An arginine on one of the target's helices meets two very different binder side chains, pairing with an aspartate while lying against a phenylalanine. The target is a zinc/iron-chelating domain-containing protein from Nitrospirota, and the binder is an 84-residue minibinder.

Target sequence: MTTKSKFYEKGLRFTCQGSGKCCATRDKYAYVYASFNDRKRIAVLLGMSEQAFRARFTKKSDGRYHLHDGGRDCPFFREQRCTVYAARPRQCRTWPFWPENMEANVWEKEVLSYCPGAGTGRLYKAEEIEEILKRGGEVT

Starting binder: GLRERARPLYEDEFLRRVYRAYRADPDDAESDVFVALPRAGFSAEAAGRIAEEVIRRFARSPPRSEEEAIDILRALLRELIRQQ

Predicted complex (target, then binder):
Amino acid sequence: MTTKSKFYEKGLRFTCQGSGKCCATRDKYAYVYASFNDRKRIAVLLGMSEQAFRARFTKKSDGRYHLHDGGRDCPFFREQRCTVYAARPRQCRTWPFWPENMEANVWEKEVLSYCPGAGTGRLYKAEEIEEILKRGGEVT
Amino acid sequence: GLRERARPLYEDEFLRRVYRAYRADPDDAESDVFVALPRAGFSAEAAGRIAEEVIRRFARSPPRSEEEAIDILRALLRELIRQQ
Repeated sequence: MTTKSKFYEKGLRFTCQGSGKCCATRDKYAYVYASFNDRKRIAVLLGMSEQAFRARFTKKSDGRYHLHDGGRDCPFFREQRCTVYAARPRQCRTWPFWPENMEANVWEKEVLSYCPGAGTGRLYKAEEIEEILKRGGEVT
Repeated sequence: GLRERARPLYEDEFLRRVYRAYRADPDDAESDVFVALPRAGFSAEAAGRIAEEVIRRFARSPPRSEEEAIDILRALLRELIRQQ
């Protein structure tokens, strides 16, 4: 008897190349959600209170706060880069290791073909990927 | 200086808070470390690297007790802050 292994059993490579594709408003992403901790971290980076950040940069939809982009690029995407990268929301921080991307076909079609940082760079071992998925799943 | 402003980061009360947050939600622990470092005068980039490394260290080899976690966290923070 054999245990069915994940397609990422030997790990997956990724290093962000700063392409900015995930920061652009597009059909692939509905909202960038920003938890209380996400908002708190960004607010510290911007030198403002969480309350002021929330009022200025977010809207609430379906009980969750998300960045308000007015149907355009992310408000923090400027000059081909994220201006709040060190404090980017968990959703952005965990890309491409999202549960919906953890099928071989999806990985190939939605990640490798889309993100120039995927398939190269740092090797994330299977157990590291599982931990990232665990943290992301707990929030969503 | 920076080292004087970083002293609260080594105190038991803060370290216990980080570990207890890690047990409940690692994102809370990461946030606690991240927001504390700019107040001590570190750049947001350094704060991000340090906070991420704390979470990575705990994930790699989870502490077995609160006392062990505090010792690990203090040593790790001292080393990472010293490198800045």

That arginine is R41, and its partners are D27 and F34 on the binder's third helix, which supplies most of the starting interface. Each variant is made from the best design so far, the incumbent, and compared with it. Nothing here is measured: structures and binding effects alike are computational predictions.

If the binder's G48V variant were made, would it be expected to lose grip on the target?

Prediction: No, its grip stays about the same. Glycine 48, on the binder's fourth helix, only grazes target A86. Valine rests against it, but binder A44 loses contact with target L45, so the changes may cancel. The starting design remains the incumbent.

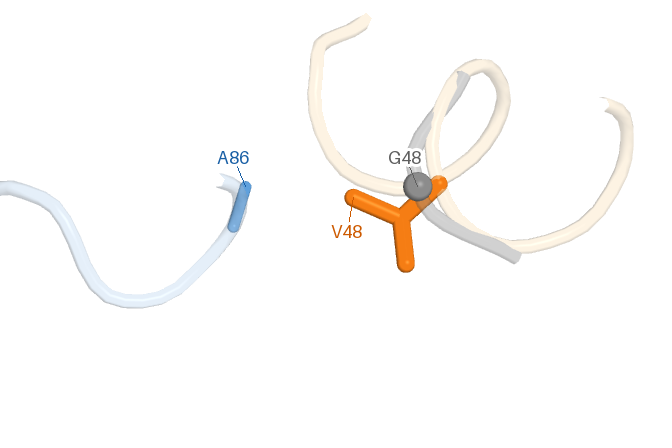
G48V beside target A86, with the old side chain in gray, the new one in orange and the target residue in blue. In every panel, a dashed line is a polar contact in that particular model; a bond that most other predictions lack is treated as absent in the text.

Is the D28A variant predicted to bind the target more tightly than the incumbent?

Prediction: No, binding is essentially unchanged. Alanine gives up the hydrogen bond from this third-helix aspartate to target N37. Binder D25 and S31 form new hydrogen bonds to N37, the latter to its backbone, which may compensate. D28 stays.

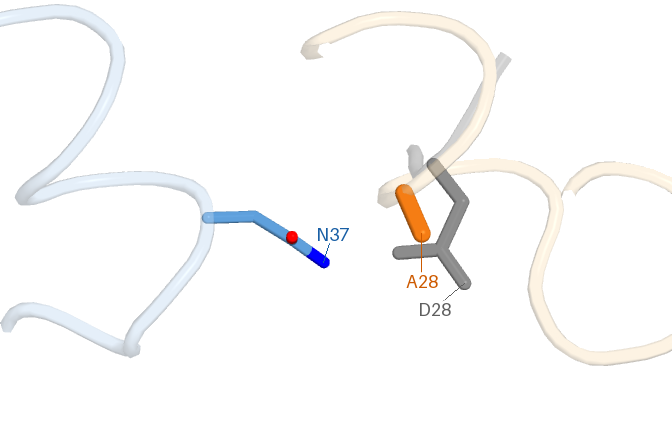
D28A shown with target N37.

Would you expect Y22K to be favourable or unfavourable for binding?

Prediction: Strongly unfavourable. The tyrosine, on the binder's second helix, has no lasting contact with the target, yet the lysine variant cannot be placed reliably. The contacts do not explain this, though the aromatic ring may support the binder's own fold. Y22 is kept.

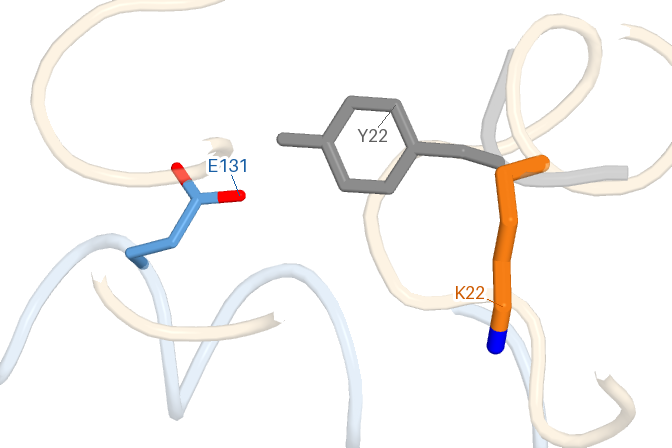
Y22K with target E131, the variant laid onto the earlier design's pose.

A quick check on V35A: gain, loss, or wash?

Prediction: Loss. The valine on the third helix sits against target V44, and with alanine the binding arrangement becomes uncertain. A lone methyl group is probably too short to maintain that hydrophobic contact. The incumbent stands.

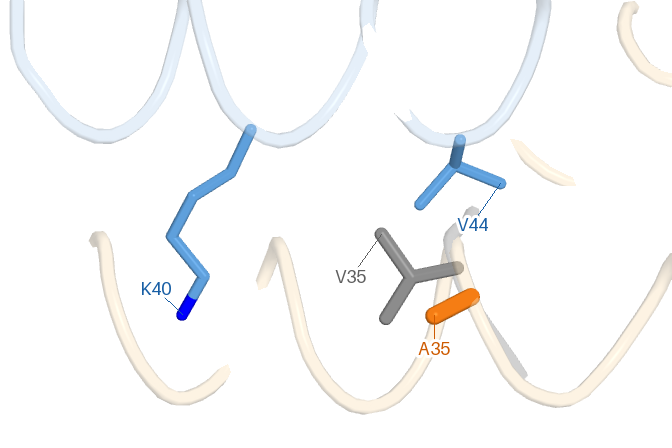
V35A shown with target K40 and V44.

Would the P38V mutation loosen the binder's modelled grip?

Prediction: No, its grip would tighten. Proline and valine both lean on target V44, so the contacts alone do not explain the gain. Valine restores the backbone amide hydrogen that proline lacks, and may steady the third helix while keeping this surface nonpolar. The P38V variant becomes the incumbent.

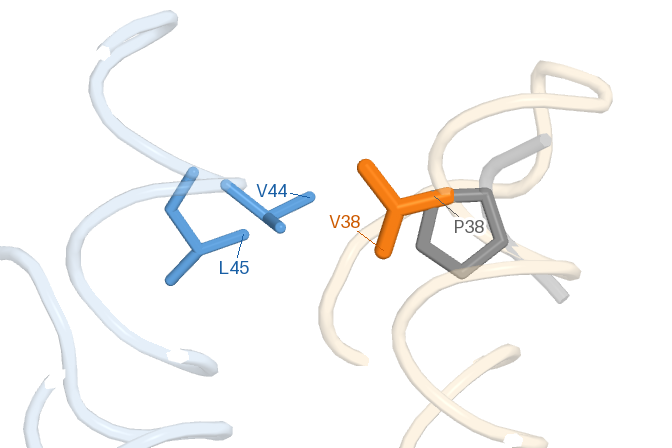
P38V shown with target V44 and L45.

Does the D32L variant hold the target more tightly than the incumbent, as computed?

Prediction: No; binding is weaker. In the incumbent, this third-helix aspartate forms a salt bridge with target K40, whereas leucine finds no consistent partner. Binder F34 gains contact with target V44, and binder V38 with target L45, but these apparently do not make up for replacing the charged side chain. D32 stays.

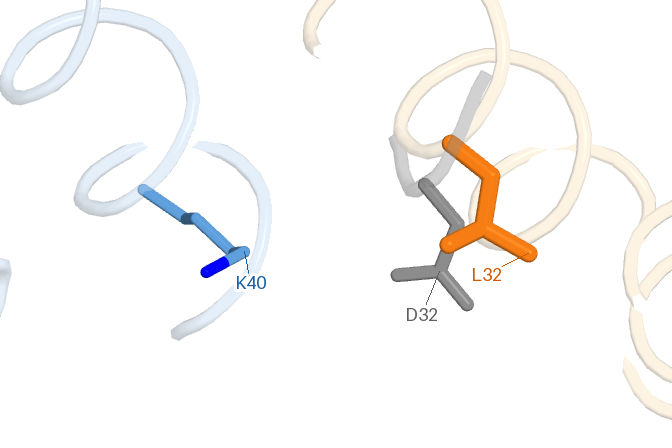
D32L shown with target K40.

Is D27I favourable or unfavourable for predicted binding?

Prediction: Unfavourable, by a wide margin. From the third helix, D27 forms salt bridges with target R41 and R90, hydrogen-bonds to target N37, and also bonds to R41 through its backbone. With isoleucine, no dependable bound arrangement emerges. A hydrocarbon side chain cannot balance the arginines' charge, which likely explains the loss. The mutation is dropped.

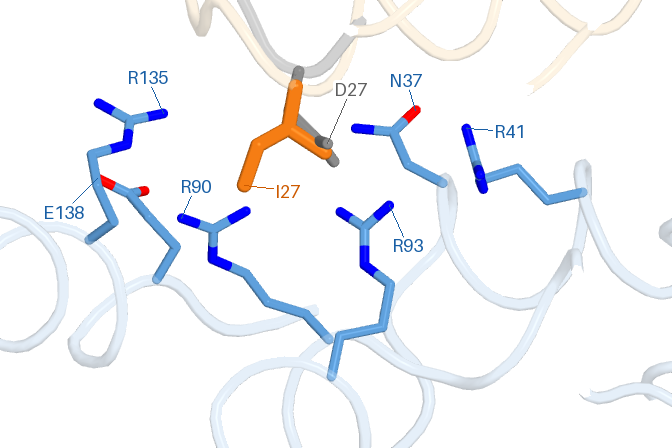
D27I shown with target N37, R41, R90, R93, R135 and E138.

What does S31F bring: gain, loss, or wash?

Prediction: A large loss. The small serine on the third helix nestles against target N37, while the phenylalanine variant has no well-defined position on the target. The ring is plausibly too bulky for a place where the helices approach closely. The incumbent is unchanged.

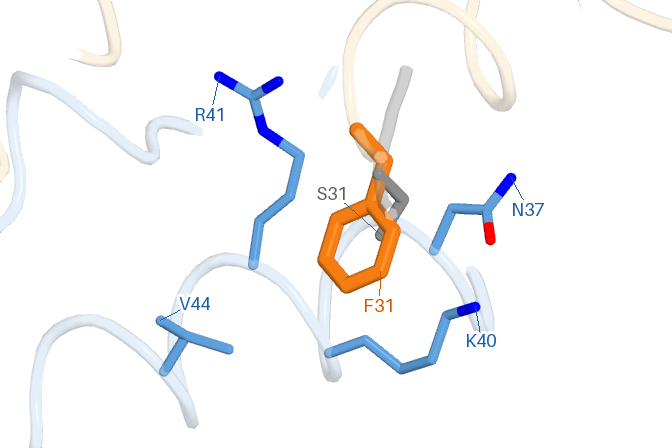
S31F shown with target N37, K40, R41 and V44.

If the D27H variant were made, would its predicted grip slip?

Prediction: Yes, its grip would loosen. Histidine still lies against target R90, but the aspartate's salt bridges to target R41 and R90 disappear, as does its hydrogen bond to target N37. Taken with D27I, this suggests that the position needs negative charge and that polarity alone is insufficient. D27 stays.

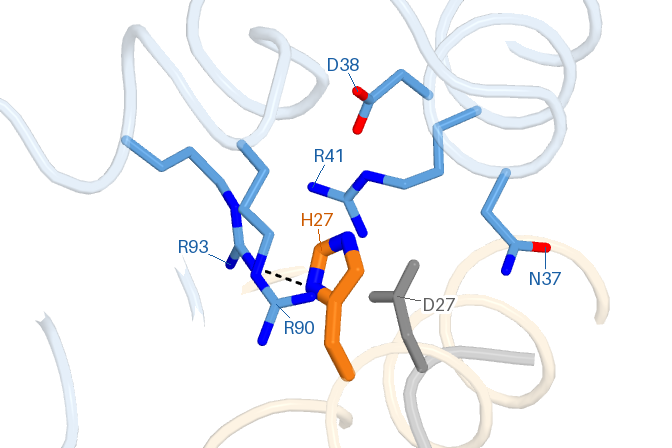
D27H shown with target N37, D38, R41, R90 and R93.

Compared with the incumbent, is the S31D variant expected to bind more tightly?

Prediction: No; binding is much weaker. Serine's contact with target N37 gives way to a complex that cannot be modelled with confidence. Although target K40 and R41 are positive, a carboxylate is costly to strip of water, and it may fit poorly in these close quarters. The mutation is set aside.

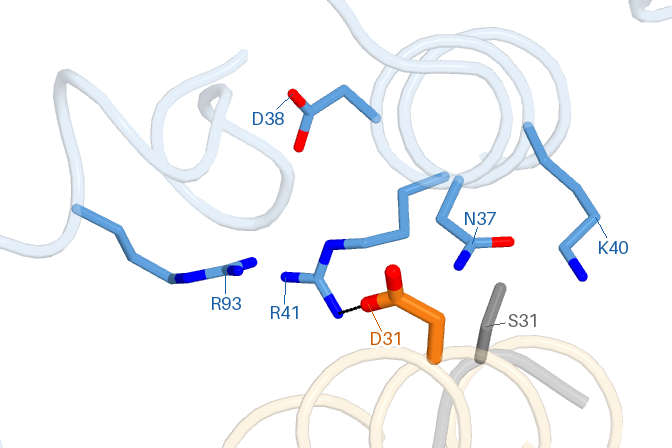
S31D shown with target N37, D38, K40, R41 and R93.

Would you call S31T favourable or unfavourable for modelled binding?

Prediction: Strongly favourable. Where serine touches target N37, threonine fits against N37, K40 and R41 and hydrogen-bonds to R41. Farther along the helix, binder F34 and R39 gain contact with target V44, and binder V38 with target L45. Threonine keeps the hydroxyl and adds just a methyl group, which seems to fill the space without phenylalanine's bulk or aspartate's charge. S31T joins P38V in the incumbent.

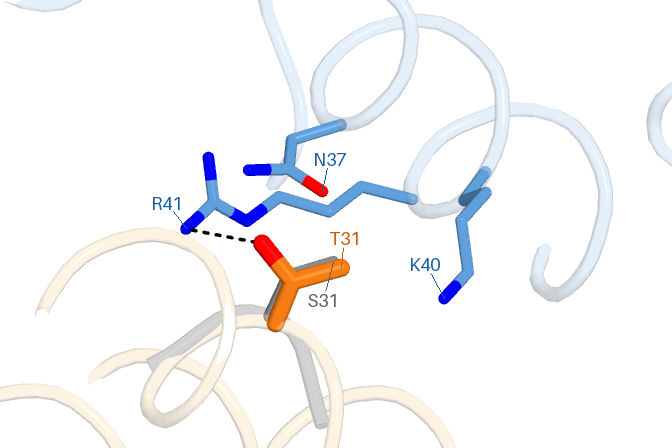
S31T shown with target N37, K40 and R41.

A quick check on R39I: gain, loss, or wash?

Prediction: Wash. The third-helix arginine lies along target V44, which isoleucine only brushes. Meanwhile binder E30 gains a salt bridge with target R41, perhaps offsetting the reduced contact. The incumbent keeps R39.

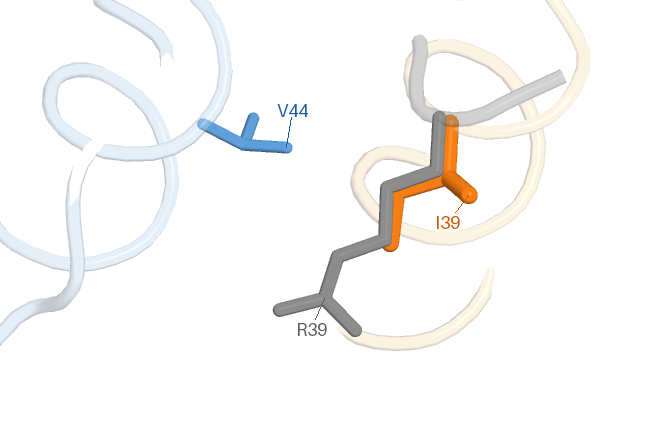
R39I shown with target V44.

Would a binder carrying E52F be expected to lose grip?

Prediction: No, its grip stays much the same. The glutamate on the fourth helix has no regular target partner in the incumbent, and phenylalanine reaches target G137. A glycine offers a ring little surface to bury, which may be why the new contact brings no clear benefit. E52 stays.

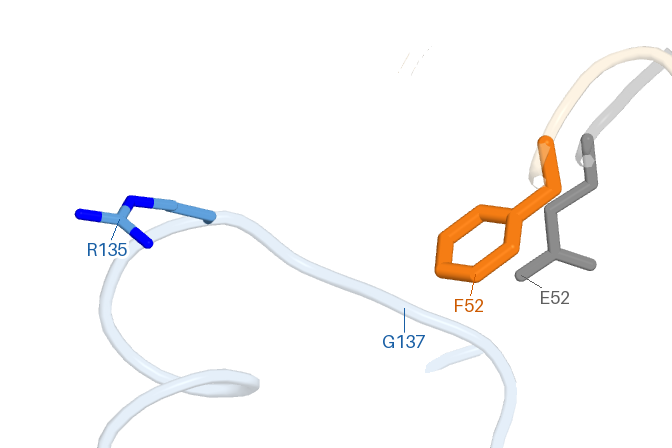
E52F shown with target R135 and G137.

Is the R39D variant predicted to bind more tightly than the incumbent?

Prediction: No; binding is weaker. Aspartate loses the arginine's contact with target V44. Binder T31 trades its snug fit against target N37 for a hydrogen bond, binder D32 loses its salt bridge with target K40, and binder F34 parts from target A87. New salt bridges from binder E30 to target R90 and R93 do not rescue the variant. Since isoleucine is tolerated, the trouble is probably a short, negative side chain beside a nonpolar patch, more than the missing positive charge. R39 is retained.

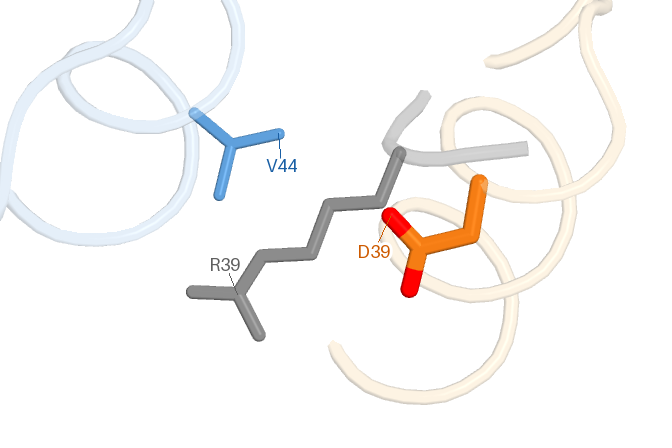
R39D shown with target V44.

On the present incumbent, is G48V favourable or unfavourable for computed binding?

Prediction: Favourable. Glycine makes no persistent target contact here, while valine settles against target A86. Binder E30 gains salt bridges with target R90 and R93, and binder E52 with R93, although binder D32 loses its bridge to target K40. The same mutation is neutral in the starting design, so its value depends on context. With P38V and S31T present, valine may be easier to accommodate, and this time binder A44 does not lose target L45. G48V is carried forward.

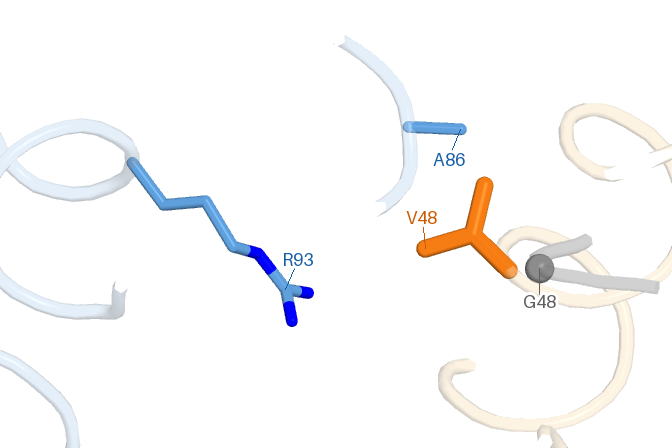
G48V shown with target A86 and R93.

How does F34N come out: gain, loss, or wash?

Prediction: A large loss. From the third helix, the phenylalanine ring touches target R41, V44, L45 and A87. Asparagine meets target A86 instead, and the binder sits differently on the target. A small polar amide presumably cannot replace the broad hydrophobic surface that seats the helix. F34 stays.

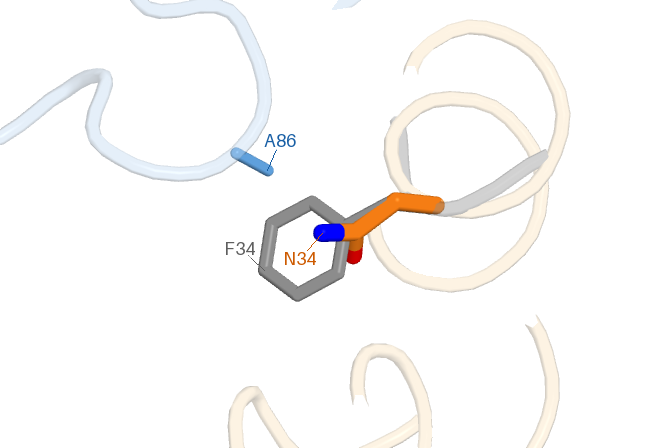
F34N with target A86, the old binder laid onto the new pose.

If the A59S variant were made, would its modelled grip weaken?

Prediction: No, its grip stays about the same. Neither the incumbent's alanine nor the serine keeps up a target contact from this fourth-helix position, so the added hydroxyl seems to have nothing to engage. A59 is kept.

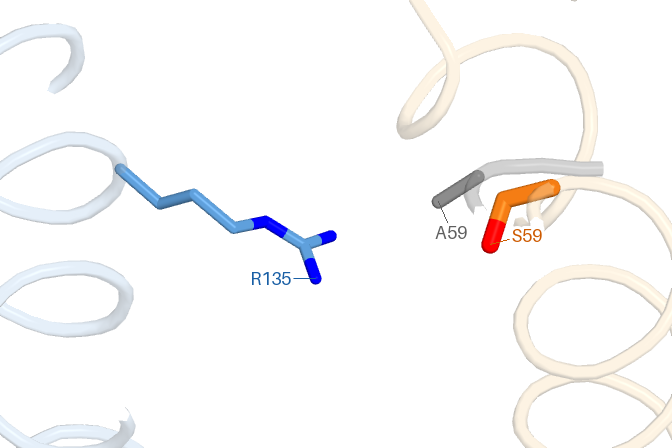
A59S shown with target R135.

The best design overall carries S31T, P38V and G48V. It is predicted to bind far better than the starting design, and its interface is modelled with confidence.

Final binder: GLRERARPLYEDEFLRRVYRAYRADPDDAETDVFVALVRAGFSAEAAVRIAEEVIRRFARSPPRSEEEAIDILRALLRELIRQQ

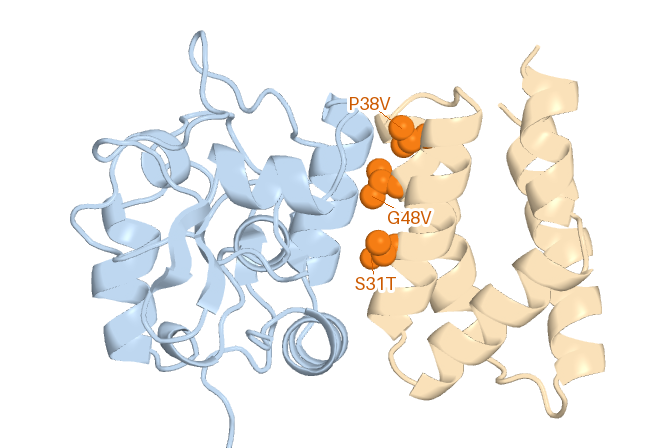
The whole final complex, with the target in pale blue, the binder in pale orange and the side chains that differ from the start as orange spheres.

For this target, the predictions favour a binder helix that matches a charged region and the hydrophobic patch beside it. In the charged region, binder position 27 needs a carboxylate for target R41 and R90, accompanied in the final design by binder E30 and E52 at target R93. Binder position 31 does best with small, neutral threonine, fitted against target N37, K40 and R41.

On the patch formed by target V44, L45, A86 and A87, the predictions favour an aromatic ring at binder position 34 and valines at 35, 38 and 48, the last helping once T31 and V38 are in place. On the binder, they argue against removing the charge at 27, adding bulk or negative charge at 31, putting leucine in place of D32, making 34 small and polar, shortening 35, or placing aspartate at 39. They also favour keeping binder Y22 over lysine, even though it has no lasting contact with the target.